Client: The target is a type II toxin-antitoxin system RelE family toxin from Eggerthellaceae.

Target sequence: MGFKLQLEKNFVKHYRKLTAVERGMVDDKLRILARDPWHPSLRTKRIQGTGEFEVSVNMDIRMAIVFEGDKLIIMLDIDHHDKLLRRRSSR

Starting minibinder sequence: NPFNVDEFPKNPIPLEVYVALWLVKELIKEGKFGKKSQKIYKRAERRLKKAEKGLKKNGKLSKKDKKKLDKASKDLEKLLEEYEAQQ

Backbone model:
Amino acid sequence: MGFKLQLEKNFVKHYRKLTAVERGMVDDKLRILARDPWHPSLRTKRIQGTGEFEVSVNMDIRMAIVFEGDKLIIMLDIDHHDKLLRRRSSR
Amino acid sequence: NPFNVDEFPKNPIPLEVYVALWLVKELIKEGKFGKKSQKIYKRAERRLKKAEKGLKKNGKLSKKDKKKLDKASKDLEKLLEEYEAQQ
């Protein structure tokens, strides 16, 4: 089962601010995500109190996503852990 | 509005190439770039399409195509940085 990915403007904006090394790590995780969003390396989990999910890129960087049906993932946001959770939690 | 990246997850071409192309394209649509910048965009677009075609044919990204994509990405990022500095 594979997913299409769509990027929202906040995801794109914050992705561009990452370092080249960090962007490479994100790219690798996005390739895994598109094939299997529940792959153990992603540590995908629901953001409490929301319909959004948090995906881990590395020890620090997180992505926020939402599933749109069974074939599309919307990439909502990406940032370092504390900033991402402050923006996405309990909205 | 949403930027679809169907080709990215299946190939080794960095996402930043797709992102830079999309952002410059959107600014061109908004009238933010003149003819010189549009030529830079078109060259980068051709380089991406050629690299994708080579990937389909050969199963891997050639060193030549990788270098051309790196240059394309840098050219597009320069346009974006110059635009952002003027805002």

Consultant: All structures and binding outcomes here are computed predictions, not measurements.

Client: Would one expect the F3→L, A20→F mutant to bind less well than the starting design?

Consultant: No, better binding is expected. On the binder's strand, L3 keeps the backbone hydrogen bond and packing with target L7, and also reaches V12. On the first helix, F20 lies against target R16 and R23, where alanine made no lasting contact. Added nonpolar contact may explain the gain, though neither substitution can be credited alone. This mutant becomes the current lead.

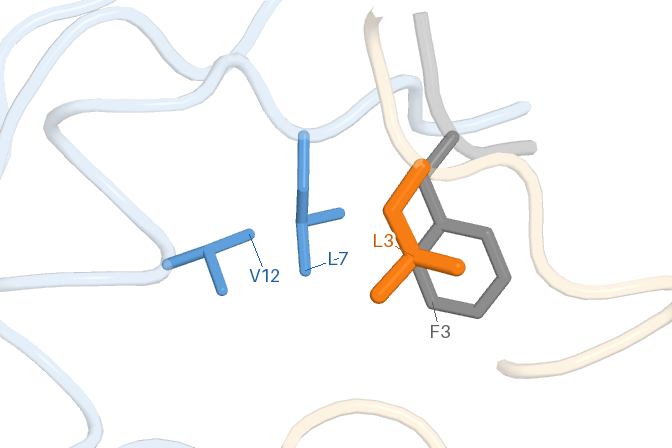
F3→L beside target L7 and V12, with the old side chain gray, the new one orange and target residues blue. Throughout, dashed lines are the polar contacts of just the one model drawn; only those that persist from model to model count as bonds in the text.

Client: Relative to the current lead, is the E77→W, E84→Q mutant predicted to be a tighter or looser binder?

Consultant: Much looser, by prediction. In the lead, both glutamates on the binder's third helix form salt bridges with target R16, and E77 also pairs with R23. The mutant cannot be placed reliably, so its contacts are unknown, but removing negative charge opposite these arginines is a plausible cause.

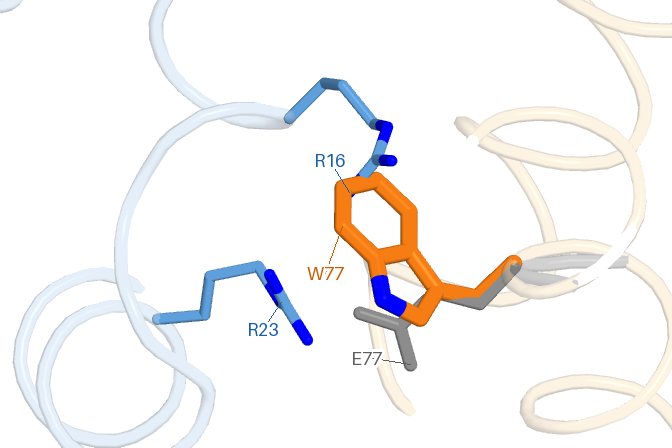
E77→W, overlaid on the earlier pose, with target R16 and R23.

Client: Suppose P14→S and E84→W were present. Would this be a poorer binder?

Consultant: Yes, a far poorer one in the model. Loop residue S14 hydrogen-bonds to target D27, which proline only grazed. W84 rests against target R16 but cannot form a salt bridge, and binder E77 loses its bridge to R16 too. The new contacts apparently cannot replace that charge pairing.

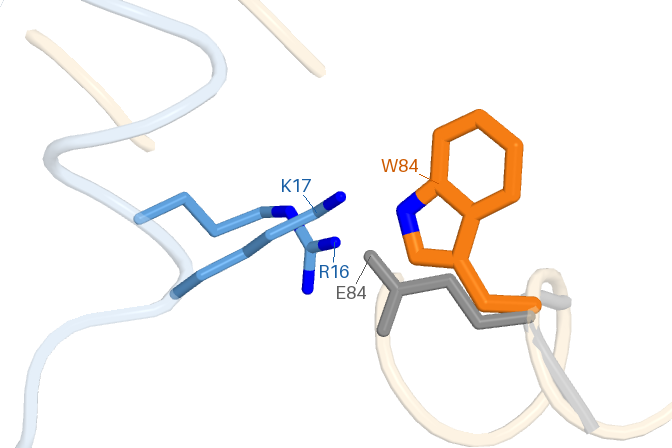
E84→W with target R16 and K17.

Client: How does E84→Q alone affect recognition of the target?

Consultant: Predicted recognition suffers greatly. Glutamine is about the size of glutamate but neutral, and it hardly meets target R16. The binder also shifts, with D6 replacing L3 as the backbone partner of target L7. This isolated substitution suggests that the charge at position 84 helps hold the whole arrangement.

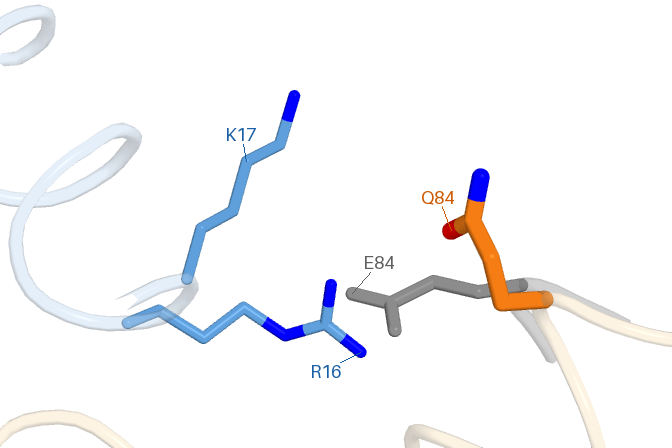
E84→Q with target R16 and K17.

Client: My colleague expects the P2→L, E81→D mutant to bind more poorly than the current lead. Is that true?

Consultant: No, predicted binding is comparable. Near the binder's N-terminus, L2 adds target E8 and I74 to proline's contact with Q6. On the third helix, D81 forms a salt bridge with target R16, which E81 only brushed, while E77 loses its own. That may simply exchange one partner for another, and the lead is unchanged.

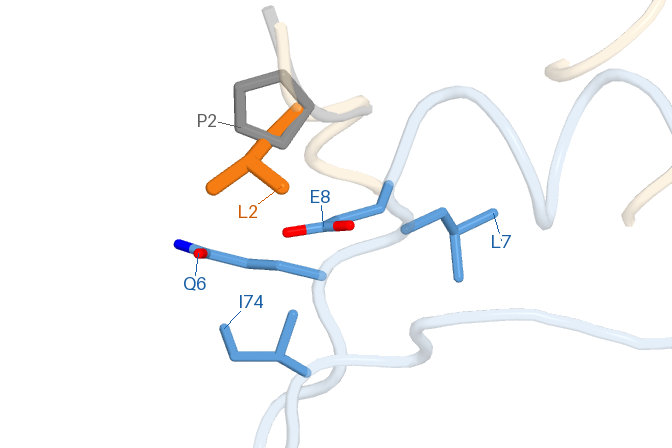
P2→L with target Q6, L7, E8 and I74.

Client: Does P9→A impair binding?

Consultant: No, it improves predicted binding. This loop proline touched target L5 and A34, with a backbone hydrogen bond to R31. Alanine sits against A34 and R35 instead. Binder F8 gives up its backbone bond to R31 but now packs against target L5, and binder V5 regains a backbone bond to L5. Removing proline's rigid ring may let the loop and strand settle better. The substitution joins the current lead.

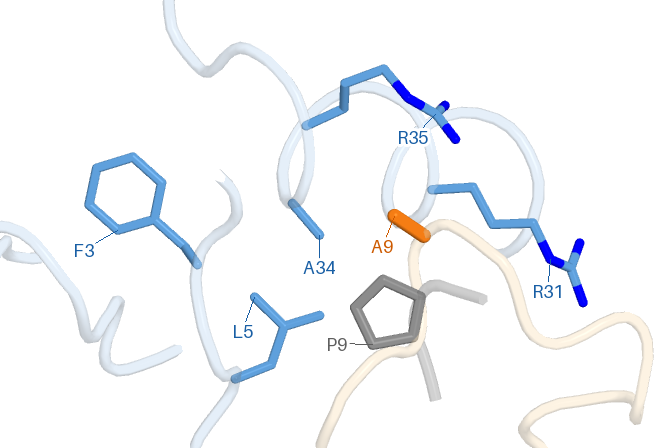
P9→A with target L5, R31, A34 and R35.

Client: Is the I13→L mutant expected to bind less well than the current lead?

Consultant: Yes, much weaker binding is predicted. Either residue at this loop position hydrogen-bonds through its backbone to target R31, so the direct contact does not explain it. Binder F8 does lose target L5, and A9 loses A34, hinting that isoleucine's branching helps shape the loop.

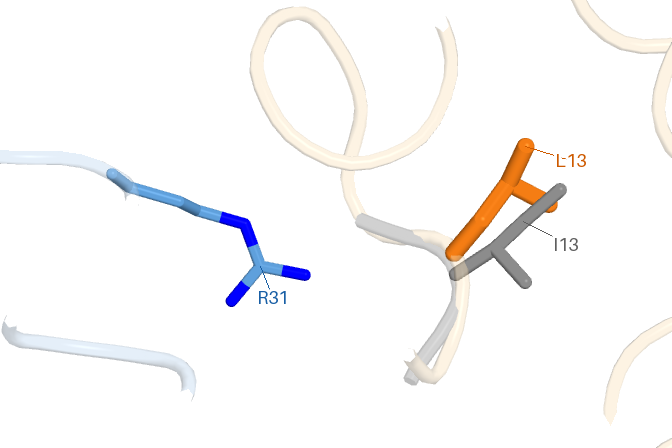
I13→L with target R31.

Client: Is the N11→S, E16→D mutant modelled as tighter or looser than the current lead?

Consultant: Looser, according to the prediction. Loop residue S11 retains the backbone bond to target R31. On the first helix, D16 keeps the backbone bond to target Y15 and the salt bridge with R23, but no longer packs against Y15. Binder F8 and A9 again lose target L5 and A34. Either shortened side chain could be responsible.

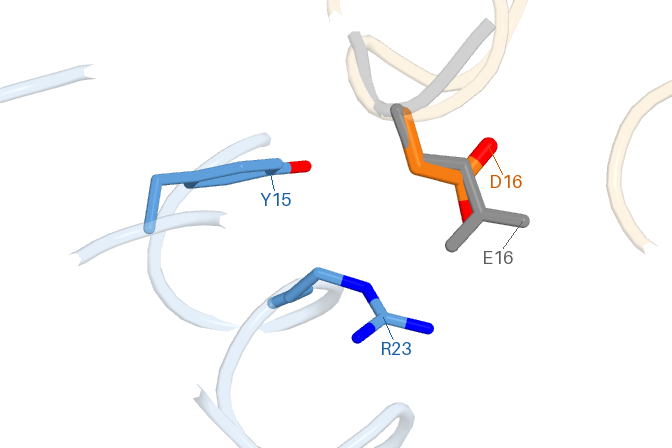
E16→D with target Y15 and R23.

Client: Suppose the lead carried P2→R and A9→Y. Would it become a poorer binder?

Consultant: No, it is modelled as about as good as before. Where proline only touched target Q6, R2 hydrogen-bonds to it, forms a salt bridge with E8, and contacts L7 and I74. Y9 keeps target A34 and R35, adding contact with G2 and a backbone bond to R35. These extra contacts bring no clear gain, so neither substitution is kept.

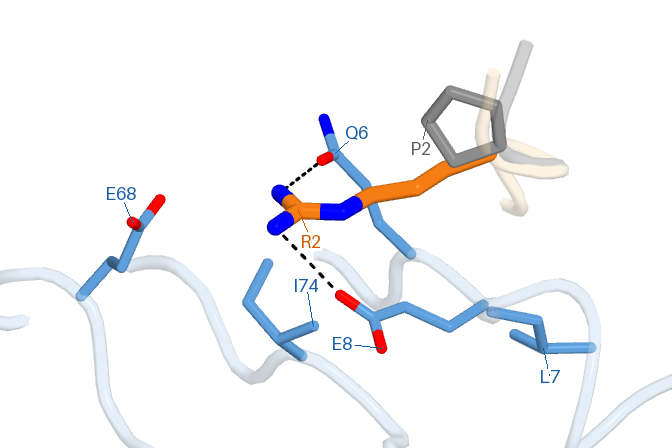
P2→R with target Q6, L7, E8 and I74.

Client: What does L15→V do to recognition?

Consultant: Recognition is predicted to suffer. On the first helix, leucine packs against target L7 and Y15. Valine keeps Y15 and the backbone bond to D27, but leans on D27 and L30 instead of L7. Binder N4, V5 and D6 also lose contacts with the target's strand. Leucine's longer reach probably helps tie the helix and strand contacts together.

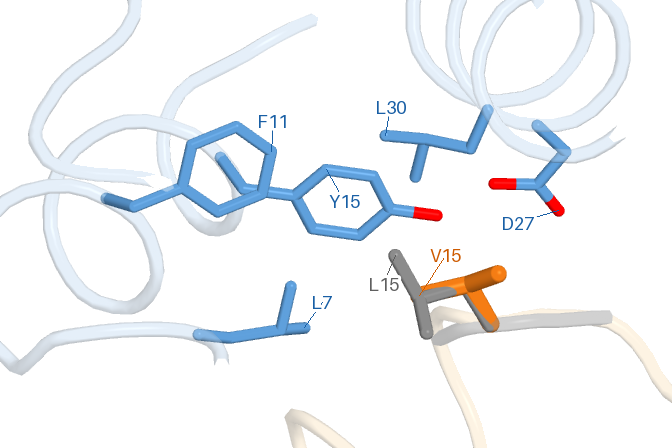
L15→V with target L7, Y15, D27 and L30.

Client: Is my colleague right to expect that the P12→S mutant binds more poorly?

Consultant: No, computed binding is comparable. Both proline and serine merely skim target R31, so this loop side chain seems to contribute little. The lead keeps its proline.

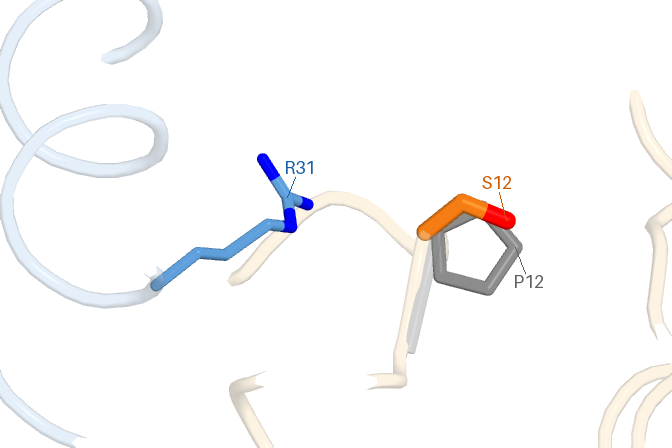
P12→S with target R31.

Client: Does F8→N impair binding?

Consultant: Yes, predicted binding is severely impaired. The phenylalanine reaches from the binder's loop to target L5, D27, L30 and R31, spanning strand and helix. Asparagine makes only a glancing contact with A34, and binder I13 loses its backbone bond to R31. A small polar group seems unable to replace this hydrophobic anchor.

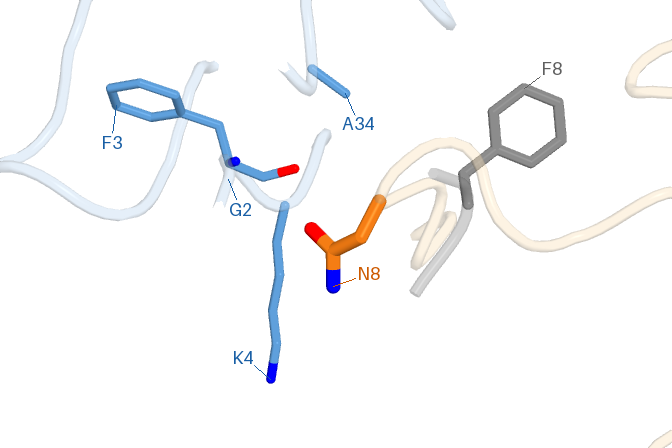
F8→N, with the old binder overlaid on the new pose, beside target G2, F3, K4 and A34.

Client: Would one expect the A9→Y, L23→E mutant to bind less well than the current lead?

Consultant: No, comparable binding is expected. Y9 again adds target G2 to A34 and R35. On the first helix, E23 preserves leucine's packing against target V12 and R16 and adds a salt bridge to R16, while binder E77 loses its own. Another acid near R16 may just displace an existing partner. The lead stays as it is.

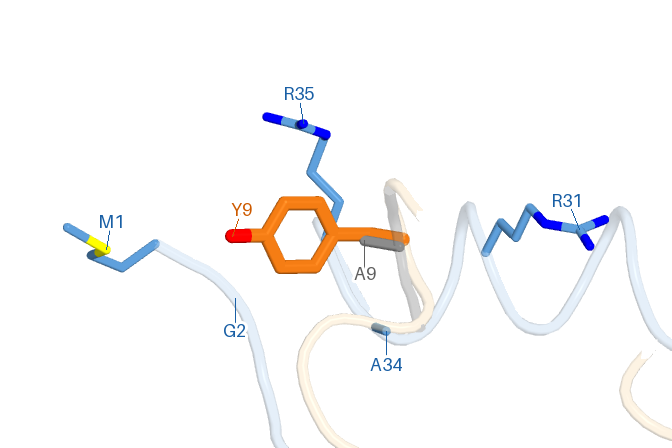
A9→Y with target G2, A34 and R35.

Client: Is L3→W predicted to make a tighter or a looser binder?

Consultant: A much looser one, in the prediction. Tryptophan keeps leucine's backbone bond to target L7 and its packing against L7 and V12. However, binder P2 and N4 lose target Q6, and A9 loses A34. The bulky ring may fit only by displacing its neighbours.

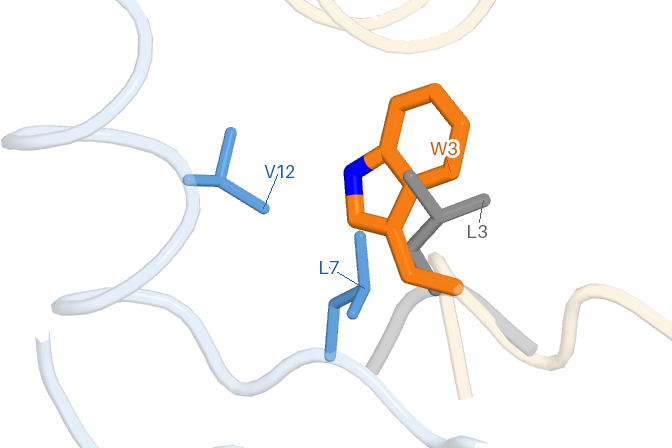
L3→W with target L7 and V12.

Client: Suppose it were L3→K. Would that be poorer than the lead?

Consultant: Yes, it is predicted to be poorer. Lysine holds no lasting contact with the target, giving up both L7 and V12, and binder V5 loses its backbone bond to target L5. A charged side chain seems ill suited to this nonpolar patch.

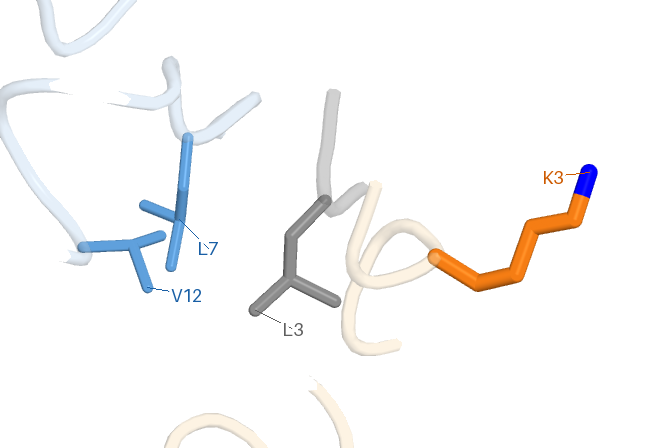
L3→K with target L7 and V12.

Client: And how does L3→R affect recognition?

Consultant: Modelled recognition suffers here too. Arginine retains the backbone bond and packing with target L7 but misses V12, while binder P2 and N4 lose target Q6. Taken together, the substitutions here suggest a preference for a medium-sized hydrophobic residue.

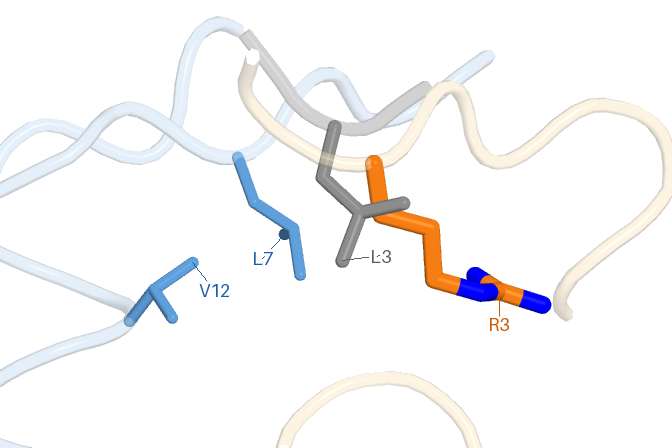
L3→R with target L7 and V12.

Client: My colleague expects the N4→S, E16→D mutant to bind more poorly than the lead. Do you agree?

Consultant: Yes, the prediction supports your colleague. On the binder's strand, S4 loses asparagine's hydrogen bond to target Q6 and only brushes K4, L5 and Q6. D16 keeps its interactions with target Y15 and R23, this time including the packing. The missing bond is a plausible cause, but both mutants containing D16 fare worse, so the blame cannot be divided.

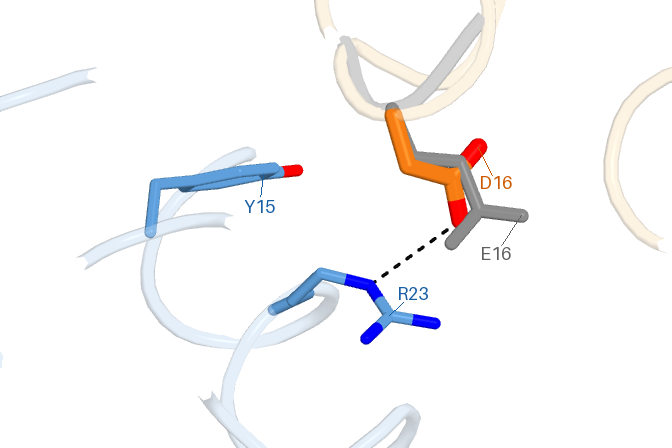
E16→D with target Y15 and R23.

Client: Do F8→H and E77→D together impair binding?

Consultant: Yes, predicted binding is greatly impaired. The smaller, more polar H8 loses target L5 and L30 and scarcely meets D27 and R31. D77 keeps a salt bridge to target R16 and adds a backbone hydrogen bond there, but no longer pairs with R23. The loss at position 8 echoes F8→N, although the shorter acid may contribute.

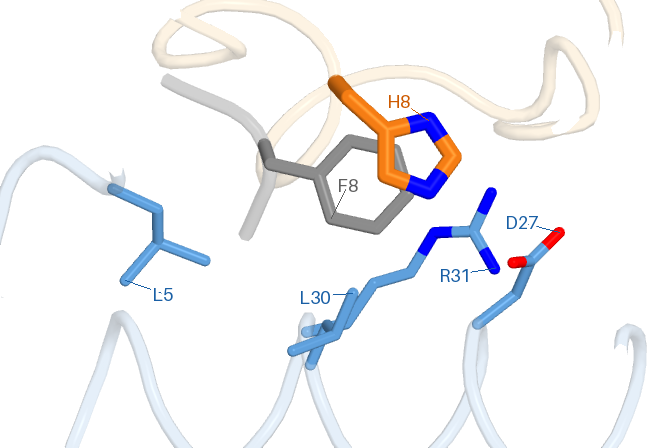
F8→H with target L5, D27, L30 and R31.

Client: Which design is best overall?

Consultant: The one carrying F3→L, P9→A and A20→F. It has a confidently modelled interface and is predicted to bind far better than the starting design.

Final sequence: NPLNVDEFAKNPIPLEVYVFLWLVKELIKEGKFGKKSQKIYKRAERRLKKAEKGLKKNGKLSKKDKKKLDKASKDLEKLLEEYEAQQ

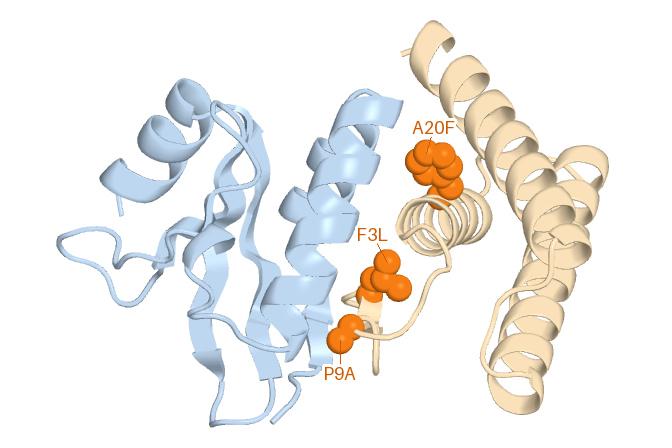
The final complex, with the target pale blue, the binder pale orange and side chains that differ from the start as orange spheres.

Client: What does this target want from a binder?

Consultant: The predictions favor a short strand whose positions 3 and 5 pair through the backbone with target L7 and L5, with N4 bonding to Q6. They favor hydrophobic anchors of the right shape: leucine at 3 against target L7 and V12, phenylalanine at 8 between L5 and the helix carrying L30, and leucine at 15 against L7 and Y15. In the binder's loop, alanine is preferred to proline at 9, and isoleucine to leucine at 13.

Around target R16 and R23, the favored design combines packing from F20 and L23 with glutamates at 16, 77 and 84, the evidence being clearest for E84. Binder positions 2 and 12 appear tolerant, and further acids near R16 bring no evident gain. The predictions argue against neutralising position 84, putting charge or a bulky ring at 3, placing smaller polar residues at 8, or shortening the side chain at 15.